A phenylalanine followed by two glycines marks this largely helical site on the target, an EthD domain-containing protein from Agaricomycetes. The binder is a nanobody. All structures and binding outcomes here are computed, not measured.

Target sequence: MAIRVTLLLKRKPGMTRAQFNEYWGTHHARIFTGLKAVRANLVRYNQFHILPEESNCLANVGWRAAPYDGAADFFVEKLEDLLSLFGGEEYQKAAVPDEVQFLDRGSVEVLVGRDQVKYSKETP

Starting nanobody, numbered sequentially rather than by an antibody scheme: QVQLVESGGGMVQPGGSLRLSCAASGFTISDSWVSWVRRAPGKGPEWVSSIIGRFGVILYADSVKGRFTISRDNAKNTLYLQMNSLKPEDTALYYCAKSDLFGDPEDWDWGQGTQVTVSS

The two are predicted to dock like this:
Amino acid sequence: MAIRVTLLLKRKPGMTRAQFNEYWGTHHARIFTGLKAVRANLVRYNQFHILPEESNCLANVGWRAAPYDGAADFFVEKLEDLLSLFGGEEYQKAAVPDEVQFLDRGSVEVLVGRDQVKYSKETP
Amino acid sequence: QVQLVESGGGMVQPGGSLRLSCAASGFTISDSWVSWVRRAPGKGPEWVSSIIGRFGVILYADSVKGRFTISRDNAKNTLYLQMNSLKPEDTALYYCAKSDLFGDPEDWDWGQGTQVTVSS
Repeated sequence: MAIRVTLLLKRKPGMTRAQFNEYWGTHHARIFTGLKAVRANLVRYNQFHILPEESNCLANVGWRAAPYDGAADFFVEKLEDLLSLFGGEEYQKAAVPDEVQFLDRGSVEVLVGRDQVKYSKETP
Repeated sequence: QVQLVESGGGMVQPGGSLRLSCAASGFTISDSWVSWVRRAPGKGPEWVSSIIGRFGVILYADSVKGRFTISRDNAKNTLYLQMNSLKPEDTALYYCAKSDLFGDPEDWDWGQGTQVTVSS
């Protein structure tokens, strides 16, 4: 059962959410998933793109929307695999300079856990 | 107060060996992301090797794989770099650092560096 590491993300100051979503979801995703270290160490990589209008709808009825623009989910067999990816030269040289273009890297927060599927309505 | 003090640099002929040490205080090396970074004359910083956290995940730059070995002595809170088969291109000021994945490198905790010179 894979460990999920979730990074909670805020966009670079001066970007619109639309610019962040497009850059992160297309350009950065291509760079990141193209890394050999990603294929060597990750079981799965997801991007969670926050929907601001839907978030506001829930906030208007009393829910507390968290102040992030997205979340990146990294699924690994062992935490060491994630550290090997992020600490490695390939990620540092290729991904980090691209992250500076769209991400407020200083505000990143982390959650570490495992998914437990309790219900799924996938197939009839 | 975080402090890092490198030692063990010197002059050596190509093919030679040196062992660098980095004495750390103010933090626990075994819990931290610690790195060796070098700066050759007229060049920017080049990451060399890291050992990361309690798992002891070890990583090397391609240019030093098979020649350099990073290690630590947790009881002495000291980081080491064994450098074998040294080449002229390994000539640099070698720094040890307490690294941070999402912080700017200029804000990391750096030592003063120890000079390694490889020449005929």

That phenylalanine, target Phe86, initially meets the binder's Trp33 in CDR1 and Leu101 in CDR3, while CDR2 lies along target Glu80, Leu83 and Ser84. Each variant changes the baseline, meaning the best binder so far, and is compared with it.

## Variant 1: positions 100, 101 and 103

In this model, tyrosine in place of Asp100, isoleucine in place of Leu101 and glutamine in place of Gly103 appear to improve binding. Ile101 keeps leucine's contact with target Phe86 and its backbone hydrogen bond to target Arg105, while the other changed CDR3 residues hardly engage. Binder Phe102 gains target Leu7, though framework Asp62 loses a backbone hydrogen bond to target Glu89. No single change can be credited, and all three carry forward.

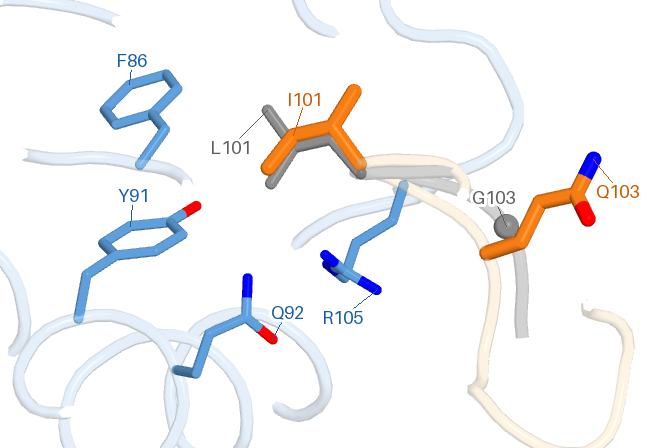
Isoleucine in place of Leu101 and glutamine in place of Gly103, old side chains gray and new orange, with target Phe86 and Arg105 in blue. These views use one predicted model apiece and draw its polar contacts as dashes; the text follows the consensus of the predictions, so the two can differ.

## Variant 2: positions 33 and 103

With tyrosine in place of Trp33 and aspartate in place of Gln103, the binder is predicted to bind less tightly. Trp33 rests against target Gly87, whereas tyrosine only grazes Gly87 and Gln92. Position 103 stays peripheral. Glycine leaves the target's backbone exposed, and the broader tryptophan ring may cover it better.

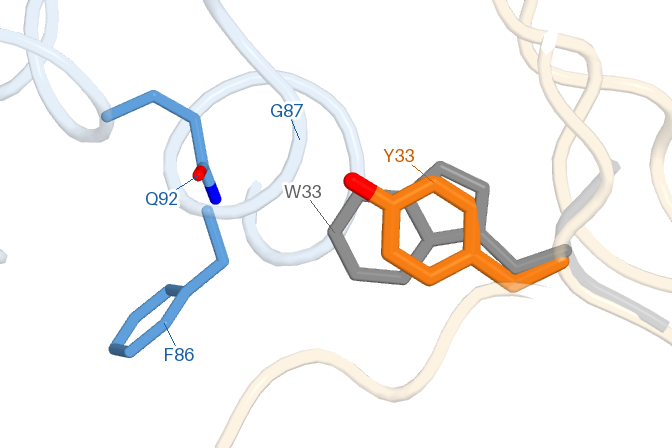
Tyrosine in place of Trp33, with target Phe86, Gly87 and Gln92.

## Variant 3: positions 55 and 59

For serine in place of Phe55 and alanine in place of Leu59, predicted affinity improves. Both CDR2 side chains shrink: Ser55 keeps target Glu80 but loses Leu79, and Ala59 gives up target Ser84. Elsewhere, binder Trp33 gains target Phe86, framework Trp47 reaches target Gln92, and binder Asp62 recovers its hydrogen bond. Less bulk may let the binder settle differently. This becomes the baseline.

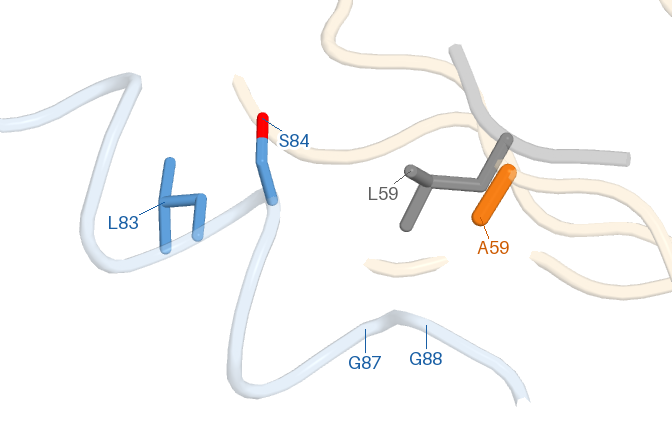
Alanine in place of Leu59, with target Ser84, Gly87 and Gly88.

## Variant 4: positions 55 and 99

In this model, phenylalanine in place of Ser55 and glycine in place of Ser99 leave binding about the same. The ring regains target Leu79, and Gly99 makes no lasting contact. Binder Ile101 shifts from target Phe86 to Tyr91, Gln92 and Val96. The new contacts bring no evident net benefit, and the baseline stands.

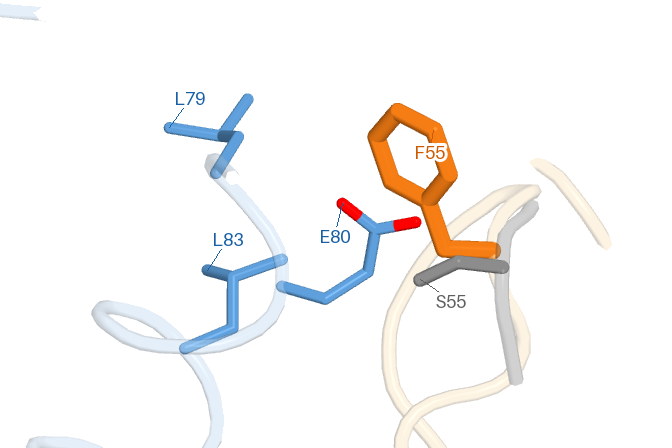
Phenylalanine in place of Ser55, with target Leu79, Glu80 and Leu83.

## Variant 5: positions 52 and 57

With serine in place of Ile52 and leucine in place of Val57, the binder is expected to bind far less tightly. Both original CDR2 residues press against target Leu83, and the variant cannot be placed reliably. Small, polar serine may leave that hydrophobic side chain uncovered, though Leu57 could also contribute.

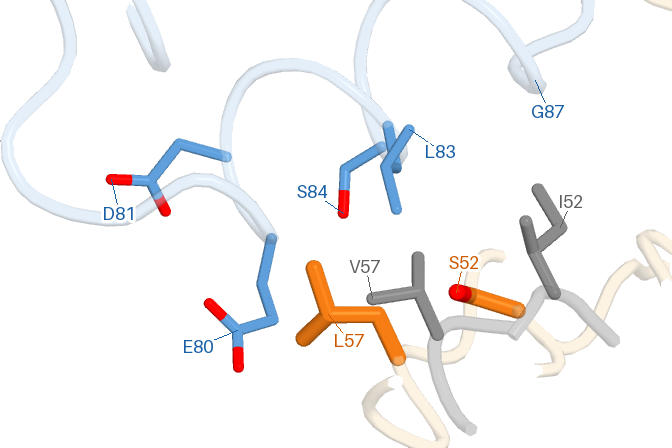
Serine in place of Ile52 and leucine in place of Val57, with target Glu80, Leu83 and Ser84.

## Variant 6: positions 52 and 55

For leucine in place of Ile52 and threonine in place of Ser55, computed affinity declines sharply. The original residues meet target Leu83 and Glu80, respectively, and no dependable binding arrangement emerges without them. Leucine matches isoleucine in size but branches farther from the backbone, so shape may matter at 52, although threonine's effect cannot be separated.

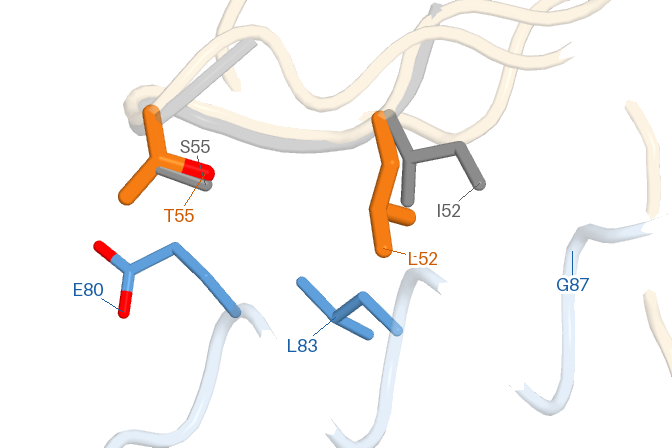
Leucine in place of Ile52 and threonine in place of Ser55, overlaid on the baseline pose with target Glu80 and Leu83.

## Variant 7: positions 55 and 102

In this model, asparagine in place of Ser55 and leucine in place of Phe102 make binding much worse. Ser55 touches target Glu80, while Phe102 in CDR3 nestles among target Leu7, Phe86, Arg105 and Val108. The variant's placement is uncertain, but leucine may fill this largely hydrophobic patch less well than a flat ring.

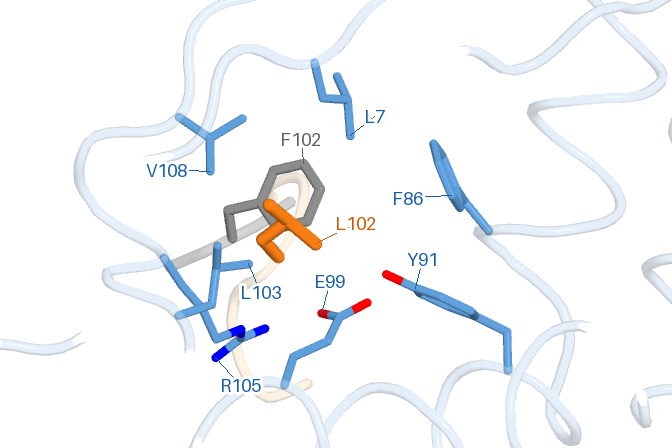
Leucine in place of Phe102, with target Leu7, Phe86, Arg105 and Val108.

## Variant 8: positions 52, 101 and 102

With tryptophan in place of Ile52, asparagine in place of Ile101 and tyrosine in place of Phe102, predicted binding is far weaker. No trustworthy complex emerges. Added bulk beside target Leu83, an amide beside Phe86 or a hydroxyl near Leu7 could each disrupt hydrophobic packing.

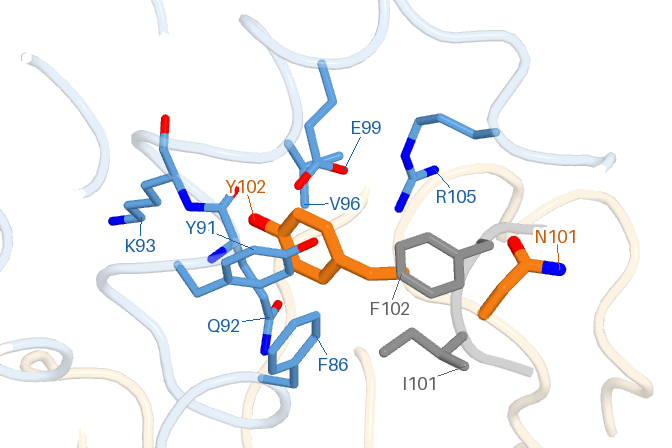
Asparagine in place of Ile101 and tyrosine in place of Phe102, overlaid on the baseline pose with target Phe86, Tyr91 and Arg105.

## Variant 9: positions 57, 59 and 101

For leucine in place of Val57, threonine in place of Ala59 and leucine in place of Ile101, modelled affinity falls steeply. Thr59 hydrogen-bonds to the backbone of target Gly87, and target Arg105 gains a backbone hydrogen bond with binder Leu101 and a salt bridge with binder Asp104. However, binder Leu57, Trp47 and Phe102 lose target Glu80, Gln92 and Phe86, respectively. Lost packing may outweigh the polar gains, but the contacts do not fully explain so large a drop.

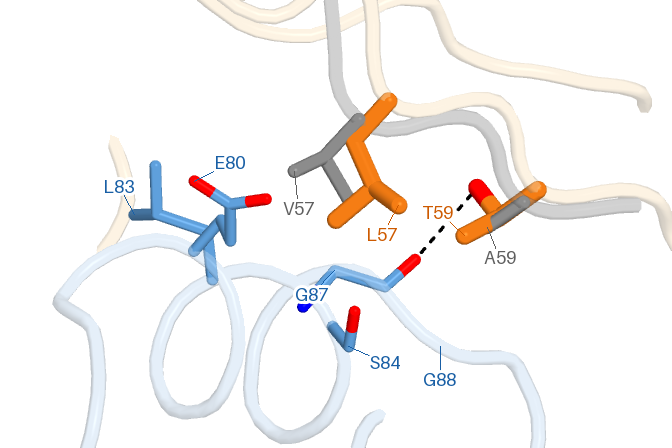
Leucine in place of Val57 and threonine in place of Ala59, with target Glu80, Leu83 and Gly87.

## Variant 10: positions 59 and 99

In this model, leucine in place of Ala59 and glycine in place of Ser99 appear to strengthen binding. Leu59 again lies against target Ser84 and Gly87. Binder Ile101 moves from target Phe86 toward Tyr91 and Val96, as in variant 4, which shares Gly99. Glycine may therefore reshape CDR3 without a steady contact of its own. Both changes enter the baseline.

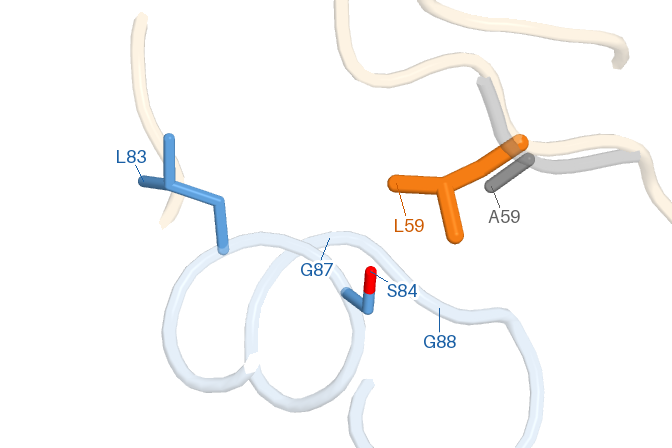
Leucine in place of Ala59, with target Ser84, Gly87 and Gly88.

## Variant 11: positions 54, 101 and 103

With isoleucine in place of Arg54, phenylalanine in place of Ile101 and serine in place of Gln103, the binder is predicted to bind much less tightly. Positions 54 and 103 contribute little contact. Phe101 trades target Tyr91, Gln92, Val96 and the Arg105 hydrogen bond for Phe86 and Gly87. Binder Trp33 loses those same partners, suggesting that the rings compete for space.

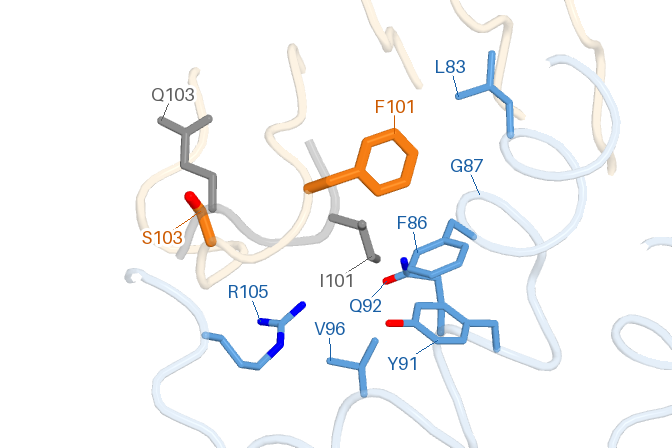
Phenylalanine in place of Ile101 and serine in place of Gln103, with target Phe86, Gly87, Tyr91 and Arg105.

## Variant 12: positions 33 and 52

For tyrosine in place of Trp33 and threonine in place of Ile52, predicted affinity declines greatly. The original pair covers target Leu83, Phe86 and Gly87. The variant has no reliable docking position, perhaps because smaller, more polar side chains suit this nonpolar stretch poorly.

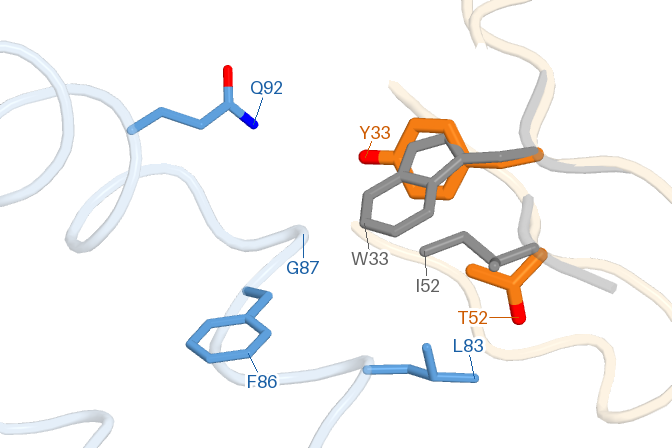
Tyrosine in place of Trp33 and threonine in place of Ile52, overlaid on the baseline pose with target Leu83, Phe86 and Gly87.

## Variant 13: positions 59 and 102

In this model, isoleucine in place of Leu59 and asparagine in place of Phe102 leave the binder far worse at binding. Leu59 covers target Ser84 and Gly87, and Phe102 covers target Leu7, Arg105 and Val108. The new contacts are uncertain, but a short amide is probably a poor substitute for the ring.

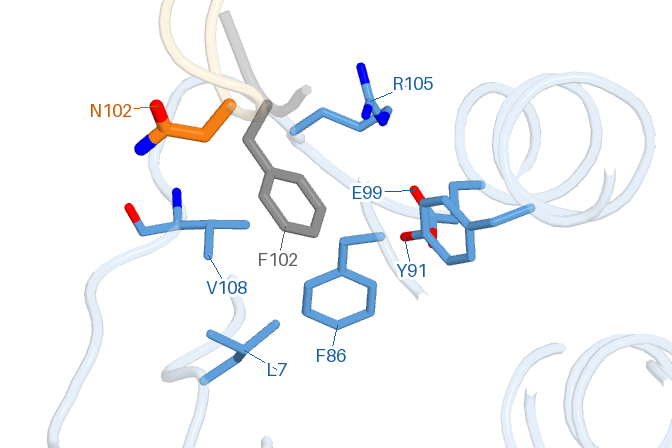
Asparagine in place of Phe102, overlaid on the baseline pose with target Leu7, Arg105 and Val108.

## Variant 14: positions 33 and 101

With tyrosine in place of Trp33 and phenylalanine in place of Ile101, the binder is expected to bind less tightly. Tyr33 loses target Phe86 and merely brushes Gly87 and Gln92. Phe101 moves onto target Leu83, Phe86 and Gly87, giving up isoleucine's contacts. It may partly fill the space tryptophan vacates, which would fit a milder decline than in variant 11.

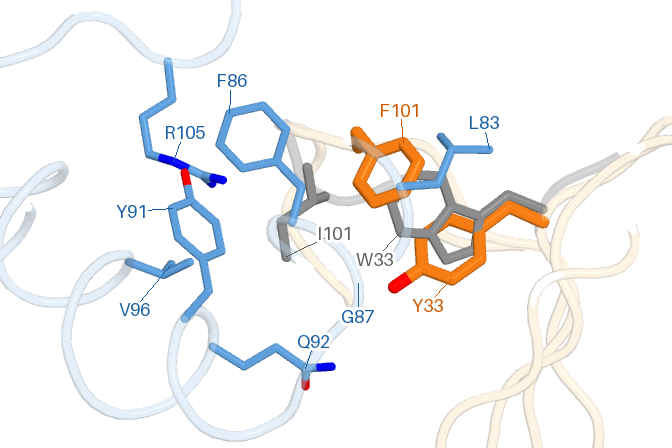
Tyrosine in place of Trp33 and phenylalanine in place of Ile101, with target Leu83, Phe86, Gly87 and Tyr91.

## Variant 15: positions 59 and 102

For valine in place of Leu59 and asparagine in place of Phe102, computed affinity drops sharply. The shorter Val59 exchanges target Ser84 for Gly88, and Asn102 only skims target Arg105, Gly106 and Val108, missing Leu7. Every variant lacking Phe102 fares much worse, which suggests the ring matters, though none isolates it.

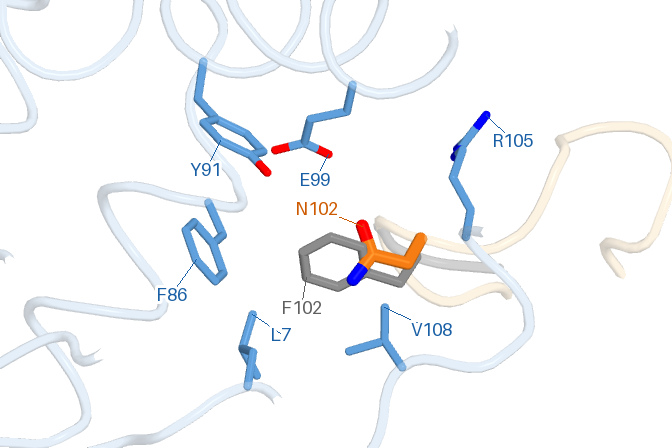
Asparagine in place of Phe102, with target Leu7, Arg105 and Val108.

## Variant 16: positions 52 and 55

In this model, tyrosine in place of Ile52 and lysine in place of Ser55 greatly weaken binding. The binder's orientation is unresolved. Lysine could in principle pair with serine's partner, target Glu80, but tyrosine may be too bulky where isoleucine fits against target Leu83.

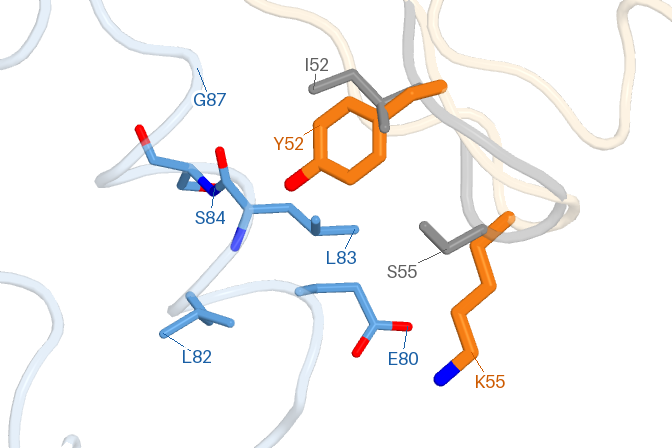
Tyrosine in place of Ile52 and lysine in place of Ser55, overlaid on the baseline pose with target Glu80 and Leu83.

## What the target wants

Variant 10 is the best overall, with a confidently modelled interface and far better predicted binding than the start. It differs by Ser55, Gly99, Tyr100, Ile101 and Gln103.

Final sequence: QVQLVESGGGMVQPGGSLRLSCAASGFTISDSWVSWVRRAPGKGPEWVSSIIGRSGVILYADSVKGRFTISRDNAKNTLYLQMNSLKPEDTALYYCAKGYIFQDPEDWDWGQGTQVTVSS

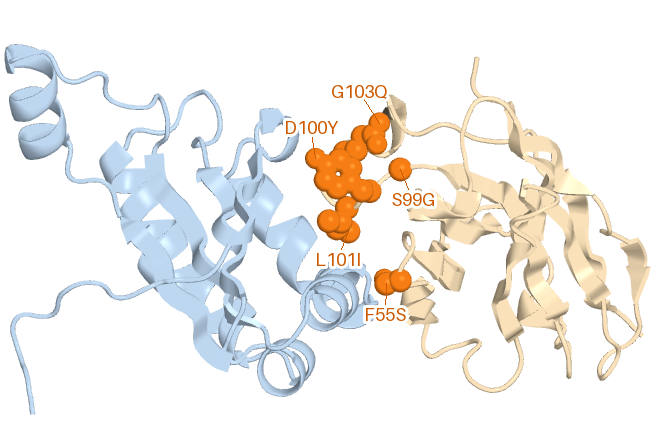
The final complex, target pale blue and binder pale orange, with side chains that differ from the start as orange spheres.

Because the changes come in groups, individual preferences remain inferences. The predictions favor aromatic anchors: binder Trp33 over target Phe86 and Gly87, and binder Phe102 against target Leu7, Arg105 and Val108. They also favor closely fitted aliphatic side chains: binder Ile52 and Val57 on target Leu83, binder Leu59 on target Ser84 and Gly87, and binder Ile101 on target Tyr91, Gln92 and Val96, with a backbone hydrogen bond to Arg105. Small residues suit binder positions 55 and 99, while framework Trp47 and Asp62, never varied, meet target Glu89.

The predictions argue against shrinking either anchor, adding polarity at binder position 102, putting phenylalanine at 101, reshaping Ile52 or Val57, and trading close packing for extra polar bonds.